# A minibinder against the tail of a DUF2000 protein

The surface we looked at lay around the C-terminal tail of a DUF2000 domain-containing protein from Dethiosulfovibrio. There a helix gave way to a loop that carried two arginines and ended in tryptophan, beside a strand bearing both charged and aromatic side chains. A helical minibinder of 91 residues covered this patch. Every structure and outcome you will meet came from a computer model, and none was tested at the bench.

The target: MDYDYRERKSVIVLNAKLKIGVALTVAAHLGTSMGAFGEDHMGVEWLTDRSGVRHRGLPRYPVEVFKGKVAQLREALNKARETPELMVVDCPSVFLDTAGDGELSQTLEDMDEQELDYMGILIHGPRDAVDSLTSRLRPWW

The starting binder: GELITFEELIELMKKYVPIMRKIAKKYSPKEALKKLEPMMDIILKHVQELHRKYGNEVTEETLEEIEYYLDILEDIYDYVKAKVKEEEAKQ

Predicted starting complex, target first:
Amino acid sequence: MDYDYRERKSVIVLNAKLKIGVALTVAAHLGTSMGAFGEDHMGVEWLTDRSGVRHRGLPRYPVEVFKGKVAQLREALNKARETPELMVVDCPSVFLDTAGDGELSQTLEDMDEQELDYMGILIHGPRDAVDSLTSRLRPWW
Amino acid sequence: GELITFEELIELMKKYVPIMRKIAKKYSPKEALKKLEPMMDIILKHVQELHRKYGNEVTEETLEEIEYYLDILEDIYDYVKAKVKEEEAKQ
Repeated sequence: MDYDYRERKSVIVLNAKLKIGVALTVAAHLGTSMGAFGEDHMGVEWLTDRSGVRHRGLPRYPVEVFKGKVAQLREALNKARETPELMVVDCPSVFLDTAGDGELSQTLEDMDEQELDYMGILIHGPRDAVDSLTSRLRPWW
Repeated sequence: GELITFEELIELMKKYVPIMRKIAKKYSPKEALKKLEPMMDIILKHVQELHRKYGNEVTEETLEEIEYYLDILEDIYDYVKAKVKEEEAKQ
């Protein structure tokens, strides 16, 4: 399979005020969703080391984690939603508070988008498009 | 390559503080914002590149210093950006 890792990227943007444990949990949820629902972004399924131990593949494109204030996060989210070449995953706080899909679906139907408290987002797509939305954000060191 | 060191980044940010403050005072909000934009682009590009390549090697002390100057620069930038928005609301 032939690809250039420099052509596309994923960026996770987390609310800068999250405690580190919550931030890590949110990033994990966003990454898992991208892994399951994204197209043509995973490396080979298995890699074998010299000892014969098999390792599952990881994303073939870079994944970076940034932090932002609420306004920066919403601006990036809104622009990404308007950009057809980008895939967007978001994680409102209700996604982590709710026990199952049925309950989550009902809770979400009762909320306007403006009421949502986004803890983080993931943006994936062409490098230049992702960079244009994230170039002013600080990384999460 | 063109990758600067953590020390060079910190020195660049220190240099930019008085320059950005002068720009914010000297020019109209819109003109100041135009001048500040490329300066912020330069700083954040270096920050992101250093994190990408050497993020696991940064000391806590160096990181605190980087974050300290980023706060200062962003405060100056945000102040000017808020003034531009205030002027546009009066139109």

In the starting model, the binder's second helix ran along the tail. Its Glu37 and Asp41 paired with the target's Arg136, its Gln48 hydrogen-bonded to the tail's backbone, and its Val47 and His51 rested on the target's Pro139. The third helix offered Glu67, Asp71 and Glu74 to the target's Arg138, while the binder's Phe6, His51, Val58 and Leu63 gathered around the target's Trp141.

Each mutant was made from the best design so far, which I will call the reference, and was compared with it. All edits were to the binder.

## Around the tail's arginines

We began on the third helix with D71G and E74R, a mutant predicted to bind far worse. The binder's Asp71 and Glu74 had both formed salt bridges with the target's Arg138, and after the edits the model could not place the binder reliably. Glycine removed a negative charge and tends to loosen a helix, while arginine brought a positive charge toward a positive partner. Either could have done the damage. The starting design remained the reference.

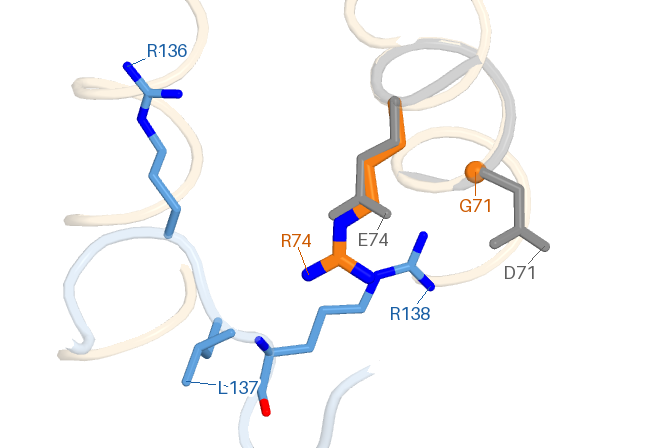
Here are D71G and E74R laid onto the earlier design's pose near the target's Arg136, Leu137 and Arg138, with old side chains in gray, new ones in orange and target residues in blue. Dashes in these pictures mark polar contacts in a single prediction; the text counts only contacts that most of the models share.

Next came F6Y, E37D and L44M, which together were expected to help. On the second helix, the shorter Asp37 kept the salt bridge and the backbone hydrogen bond with the target's Arg136, and Met44 lay against Arg136 and Arg138 as leucine had. An arginine has a greasy stem beneath its charged tip, so a flexible methionine was a reasonable neighbour.

On the first helix, Tyr6 only grazed the target's Trp141, where phenylalanine had made fuller contact, but the binder's Val47 and Ile66 now reached that ring. A better seat for the tryptophan may explain the gain, although I cannot credit any one edit. This mutant became the reference, and all three edits were carried forward.

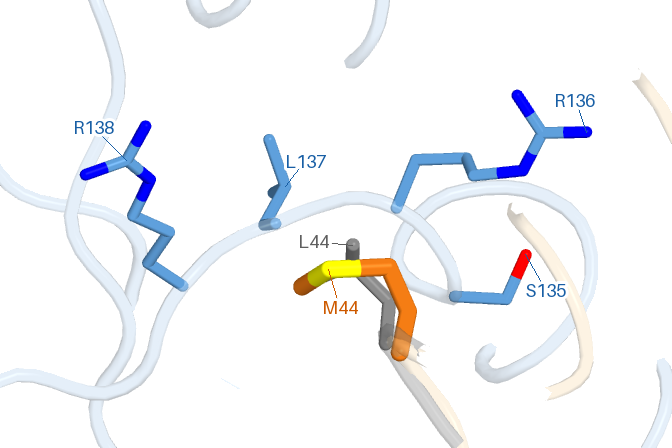
L44M is shown beside the target's tail from Ser135 to Arg138.

With M44I and L70S, predicted binding stayed about level. Ile44 still touched both of the target's arginines, and Ser70, on the third helix, still touched Arg138. Elsewhere the binder's Tyr6 settled against Trp141 and its Glu74 leaned on Arg138, while its Gln48 lost side-on contact with Ser135. Apparently neither methionine nor leucine was indispensable here, at least when they were replaced together. The reference stood.

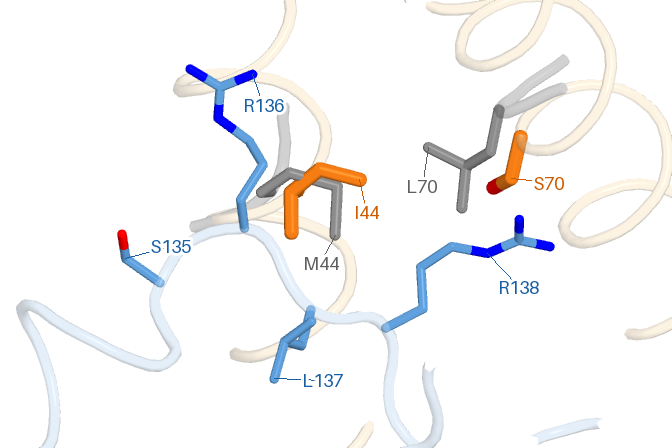
M44I and L70S appear with the target's Ser135, Arg136, Leu137 and Arg138.

## Where the tail meets the strands

The pair R52K and L70I looked conservative, and it was predicted to bind worse. Lys52, on the second helix, preserved arginine's salt bridge to the target's Glu64, but traded one positive neighbour on the target, Lys9, for another, Arg127. Ile70 stayed against Arg138, and the binder's Ile66 slipped away from Trp141. Isoleucine branches close to the backbone and suits a helix less well than leucine, so a small shift in packing was one possible cause. We kept neither edit.

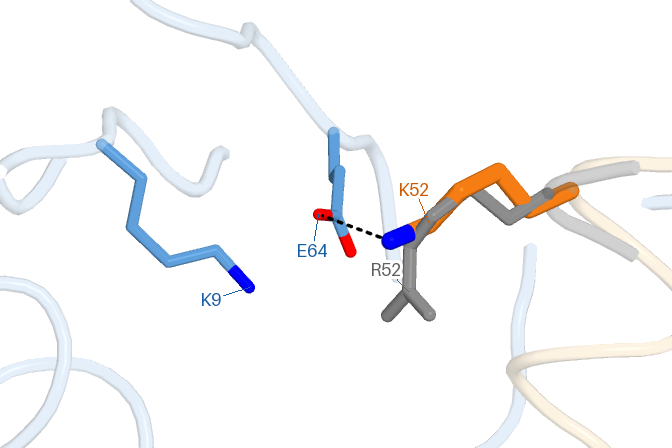
R52K is drawn with the target's Lys9 and Glu64.

A large loss in predicted binding followed D37M, Q48R and L70M. Met37 hardly reached the target's Arg136, giving up aspartate's salt bridge and hydrogen bond. Arg48, however, retained glutamine's contacts with the target's Phe66 and Ser135, along with its hydrogen bonds to the backbone of Thr134, Ser135 and Leu137. Met70 stayed on Arg138 and added a backbone hydrogen bond.

Farther off, the binder's Met40 left Arg136 and its Val47 left Trp141. Its Tyr6 gained contact with that tryptophan and its Lys81 paired with the target's Glu75, but evidently these did not compensate. The weakened hold on Arg136 was a plausible cause, as was the extra positive charge at position 48 beside a basic tail. The mutant was set aside.

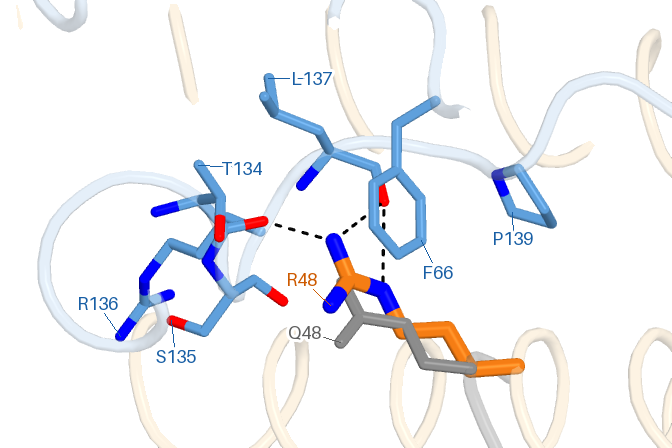
Q48R is seen among the target's Phe66, Thr134, Ser135, Arg136, Leu137 and Pro139.

Then we had Y6H, M44L and D71L, expected to hurt badly. In the reference, Tyr6 had brushed the target's Trp141, Met44 had covered both arginines, and Asp71 had paired with Arg138. The mutant had no dependable binding position, so there were no new contacts to read. Leucine at 44 had been accommodated in the starting design, which turned my suspicion toward the lost charge at 71 or the more polar ring at 6. We stayed with the reference.

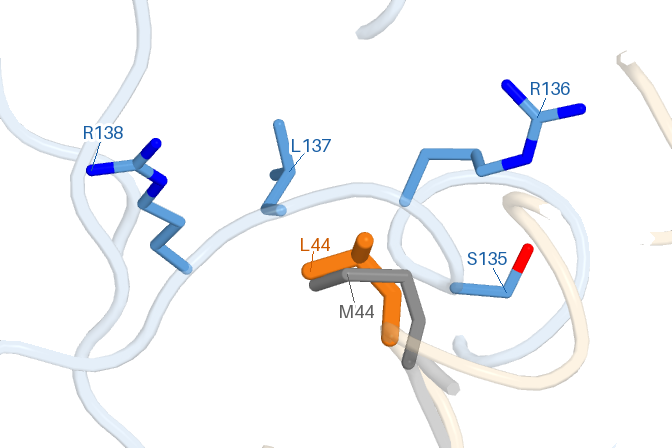
This view shows M44L next to the target's Ser135 through Arg138.

The mutant carrying Y6K and D37Q was also predicted to bind far worse. Gln37 kept the backbone hydrogen bond with the target's Arg136, but a neutral amide could not form the salt bridge. Lys6 made no lasting contact with the target, and the binder's Val47 and Ile66 both came off Trp141, although its Leu50 moved in. So two parts of the interface changed at once. The result was consistent with a need for an acid at 37, an aromatic ring at 6, or both, and the edits were dropped.

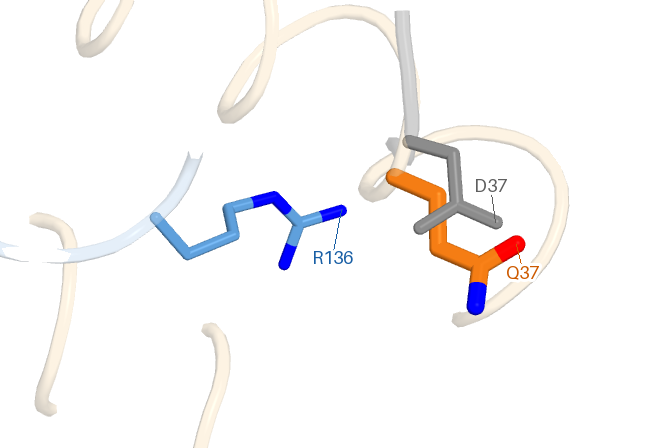
D37Q is pictured with the target's Arg136.

## The second helix and the tail's backbone

For D37E, M44V and Q48E, the prediction was much worse binding. The model found no convincing placement to replace the one in which Asp37 held the target's Arg136, Met44 lay on both arginines and Gln48 bonded to the backbone. Glutamate at 37 had made the same contacts as aspartate in the starting design, so it was the least likely culprit.

Consider position 48 instead. Glutamine can donate hydrogen bonds to backbone carbonyls, whereas charged glutamate, though almost the same shape, cannot. Valine at 44 may also have been too short to cover the arginine stems. The reference was unchanged.

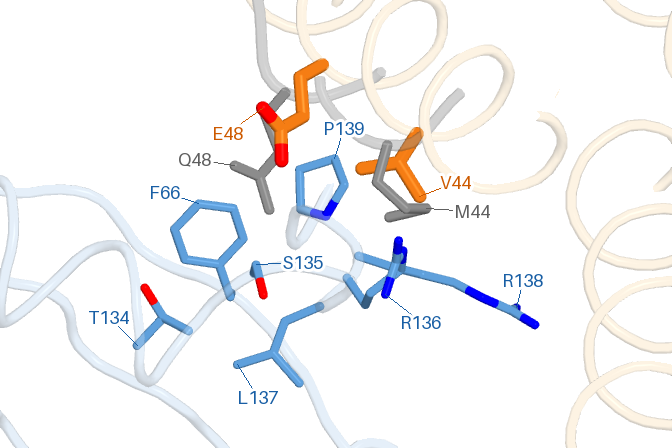
Q48E and M44V are shown against the target's Phe66 and its tail from Thr134 to Pro139.

M44L, Q48Y and D71W were likewise expected to hurt severely. Again the binder's position was too uncertain to yield contacts. Tyrosine put a rigid ring where the slender Gln48 had reached the target's backbone, and tryptophan put a bulky neutral group where Asp71 had paired with Arg138. Crowding and lost polar bonds were both reasonable explanations, and both seemed likelier than the return to leucine at 44. Nothing was carried forward.

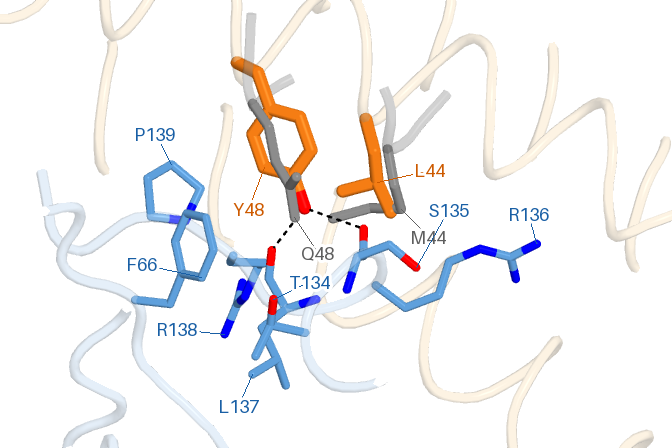
Q48Y and M44L are drawn with the target's Phe66 and residues Thr134 to Pro139.

## The connecting loop and the third helix

Now take G55P and Y69N, which were predicted to bind better. Position 55, in the loop between the binder's second and third helices, only skimmed the target's Trp141, whether it held glycine or proline. Position 69, on the binder's third helix, had no persistent target contact as tyrosine or as asparagine. The contacts therefore did not explain the gain. Proline may have stiffened the loop in a useful shape, but that was conjecture, and neither edit was tried alone. This mutant became the reference, adding both edits to F6Y, E37D and L44M.

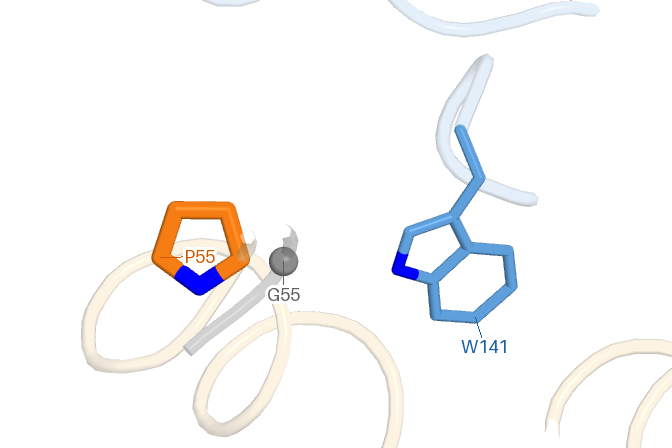
G55P appears near the target's Trp141.

L70Y with E74M was expected to hurt. Tyr70 stayed against the target's Arg138 and added hydrogen bonds to Gln72 and the backbone of Arg136. Met74, though, abandoned glutamate's salt bridge with Arg138 and made only glancing contact with Gln72. The binder's Met44 shifted from Arg138 to Leu137, and its Gln48 lost side-on contact with Ser135, while its Glu67 leaned on Arg138 and its Asp75 paired with the target's Lys69.

Notice that the new bonds did not add up to a better prediction. Losing an acid beside Arg138, or displacing neighbours with the larger tyrosine, may have outweighed them. We kept the reference.

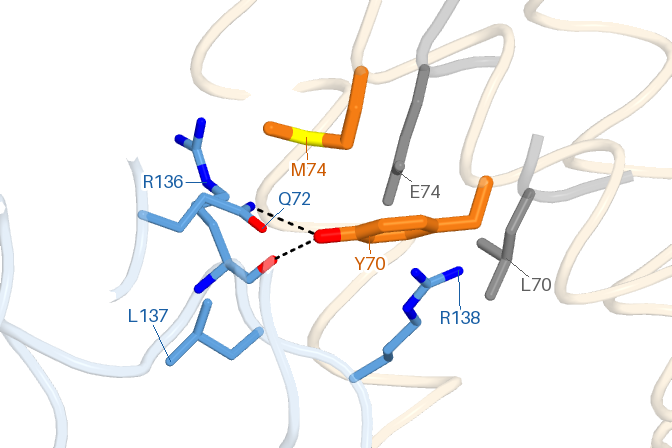
L70Y and E74M are seen with the target's Gln72, Arg136, Leu137 and Arg138.

H46N and V58I left predicted binding essentially unchanged. Position 46, on the second helix, stayed clear of the target with either side chain. In the loop, Val58 had by now only a slight contact with the target's Trp141, and the larger isoleucine nestled against it. That added contact brought no evident benefit, so the edits were not adopted.

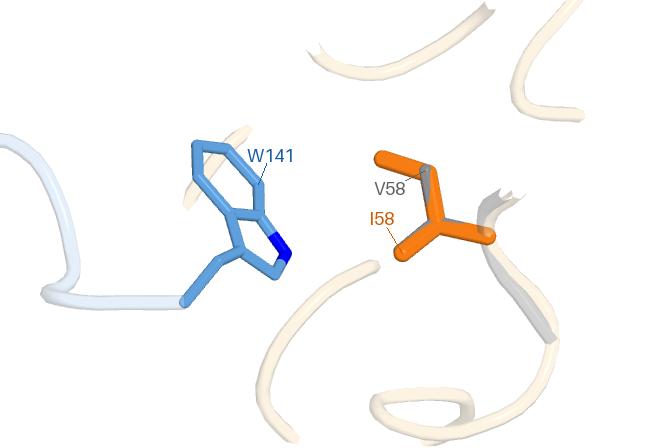
V58I is shown beside the target's Trp141.

## Away from the contact surface

The combination K22E, M39I and L73M was expected neither to help nor to hurt. It placed one edit on each helix, and none of these positions held a steady contact with the target before or after. The binder seemed to absorb a charge reversal and two hydrophobic swaps there, and the reference remained.

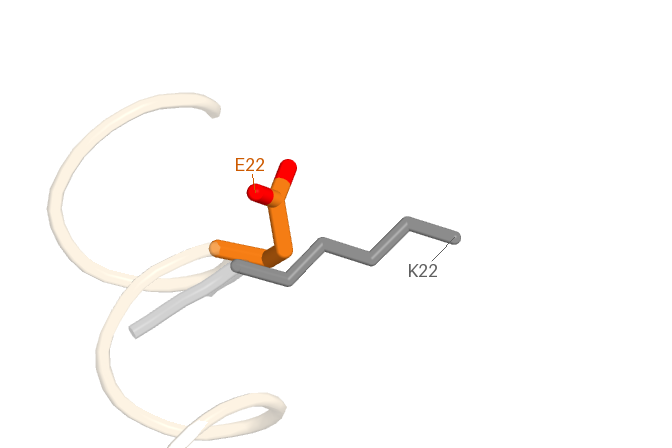
K22E is pictured with no target residue close enough to draw.

We saw little predicted difference with E60P and K90A. These sat near opposite ends of the third helix, and neither the old nor the new side chains engaged the target. Proline usually disrupts a helix but is often tolerated in its first turn, which may be why it passed here. Neither edit was retained.

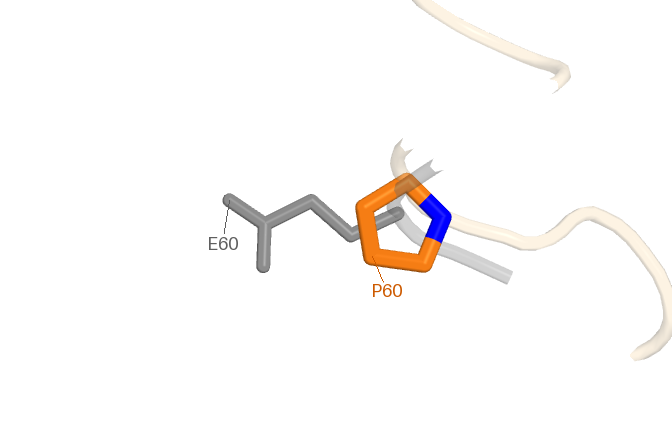
This close-up shows E60P, with no target residue in range.

K26E and E64A, on the binder's first and third helices, were predicted to bind about as well as the reference. Both positions remained out of contact with the target. Reversing one charge and removing another presumably mattered little because neither had a partner across the interface. The reference stood.

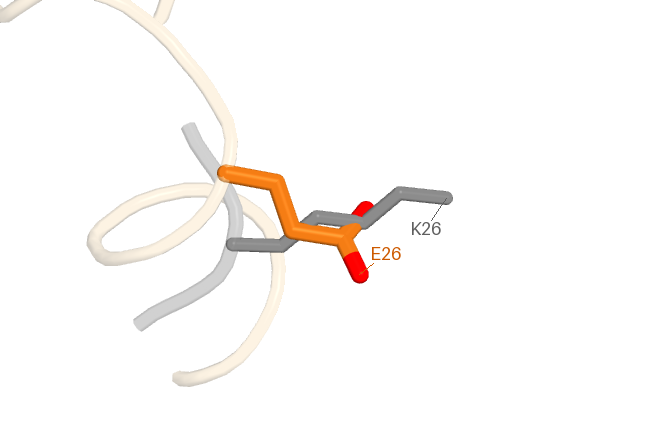
K26E is drawn alone, since no target residue lay near enough.

## Along the tail to Trp141

Back on the second helix, Q48M and H51A were predicted to bind much worse. Met48 still touched the target's Phe66 and reached Pro139, but it lost the contact with Ser135 and the hydrogen bonds to the backbone of Thr134, Ser135 and Leu137. Ala51 still touched Pro139 and Trp141, with far less surface to offer than histidine's ring.

The missing hydrogen bonds were the most visible change. Recall, though, that the mutant with Arg48 kept them and also fared badly, and that position 48 was never edited alone. This pair was discarded.

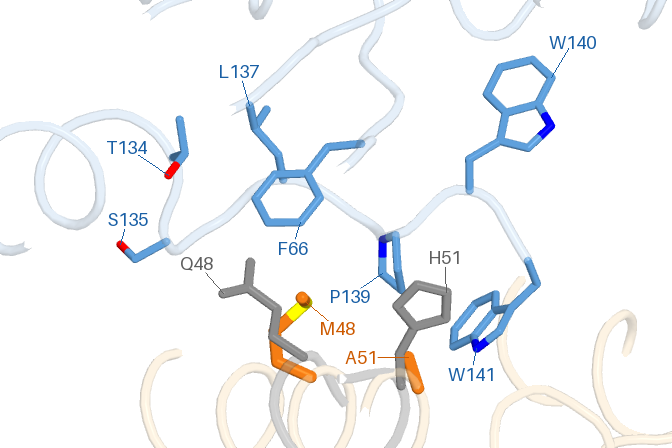
Q48M and H51A appear with the target's Phe66, Thr134, Ser135, Leu137, Pro139, Trp140 and Trp141.

H46N and V58I returned together with K81E, and predicted binding again held level. Ile58 once more made fuller contact with the target's Trp141 than valine had, and Asn46 stayed out of the interface. Position 81, on the third helix, had no stable target contact as lysine or as glutamate. Since this matched the earlier result for the pair, the charge reversal seemed to add nothing. The reference was kept.

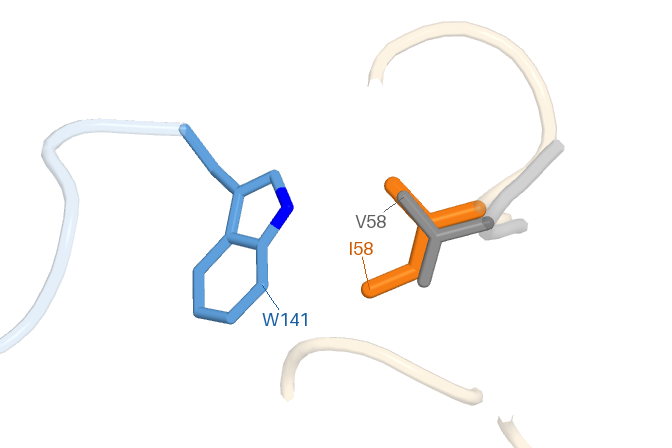
V58I is seen in this mutant next to the target's Trp141.

M40W and E67L were expected to hurt substantially. Trp40, on the second helix, lay against the target's Arg136 as methionine had, but the binder's Asp37 lost its backbone hydrogen bond with that arginine, and its Tyr77 formed a hydrogen bond to it. On the third helix, Leu67 reached Trp141 at the price of glutamate's salt bridges to the target's Lys67 and Arg138. Hydrophobic contact was probably a poor exchange for those charge pairs, though the bulky Trp40 may also have disturbed its neighbours. Neither edit was kept.

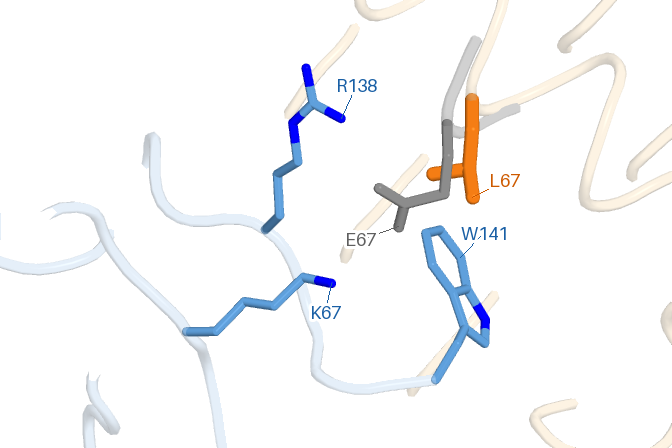
E67L is shown among the target's Lys67, Arg138 and Trp141.

## What this surface asked of a binder

The best design overall carried F6Y, E37D, L44M, G55P and Y69N. It was predicted to bind better than the starting design, and its interface was modelled with confidence.

Its sequence: GELITYEELIELMKKYVPIMRKIAKKYSPKEALKKLDPMMDIIMKHVQELHRKYPNEVTEETLEEIEYNLDILEDIYDYVKAKVKEEEAKQ

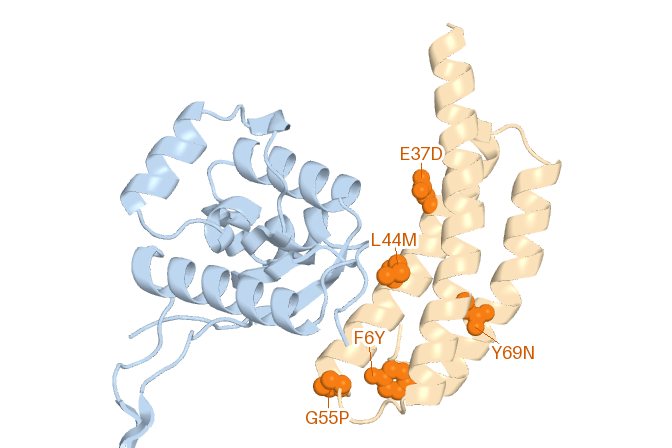
The whole final complex is shown with the target in pale blue, the binder in pale orange and the side chains that differ from the start as orange spheres.

What should you take away? Because the edits came in groups, these are patterns, but the predictions favored acids around the target's two arginines. The binder's Asp37 and Asp41 met Arg136, and its Glu67, Asp71 and Glu74 met Arg138. Every mutant that removed the negative charge at 37, 67, 71 or 74 was predicted to bind worse. At the edges, the binder's Glu67 and Asp78 paired with the target's Lys67 and Lys69, and its Arg52 with the target's Glu64.

Between those charges, the predictions favored medium-sized hydrophobic side chains against the arginine stems: methionine at binder position 40, methionine or isoleucine at 44, and leucine at 70, where serine was also tolerated. They favored glutamine at 48, a neutral hydrogen-bond donor to the tail's backbone. The target's Pro139 and Trp141 were best served by the binder's Val47, His51 and Leu63, with an aromatic residue at 6 and proline at 55 nearby.

The predictions argued against giving up an interface salt bridge for hydrophobic contact, crowding the arginines with large rings, or replacing Gln48. Most positions away from the target could vary with little predicted effect. The design that the predictions favored surrounded the tail's arginines with acids, hydrogen-bonded to its backbone and sheltered its terminal tryptophan.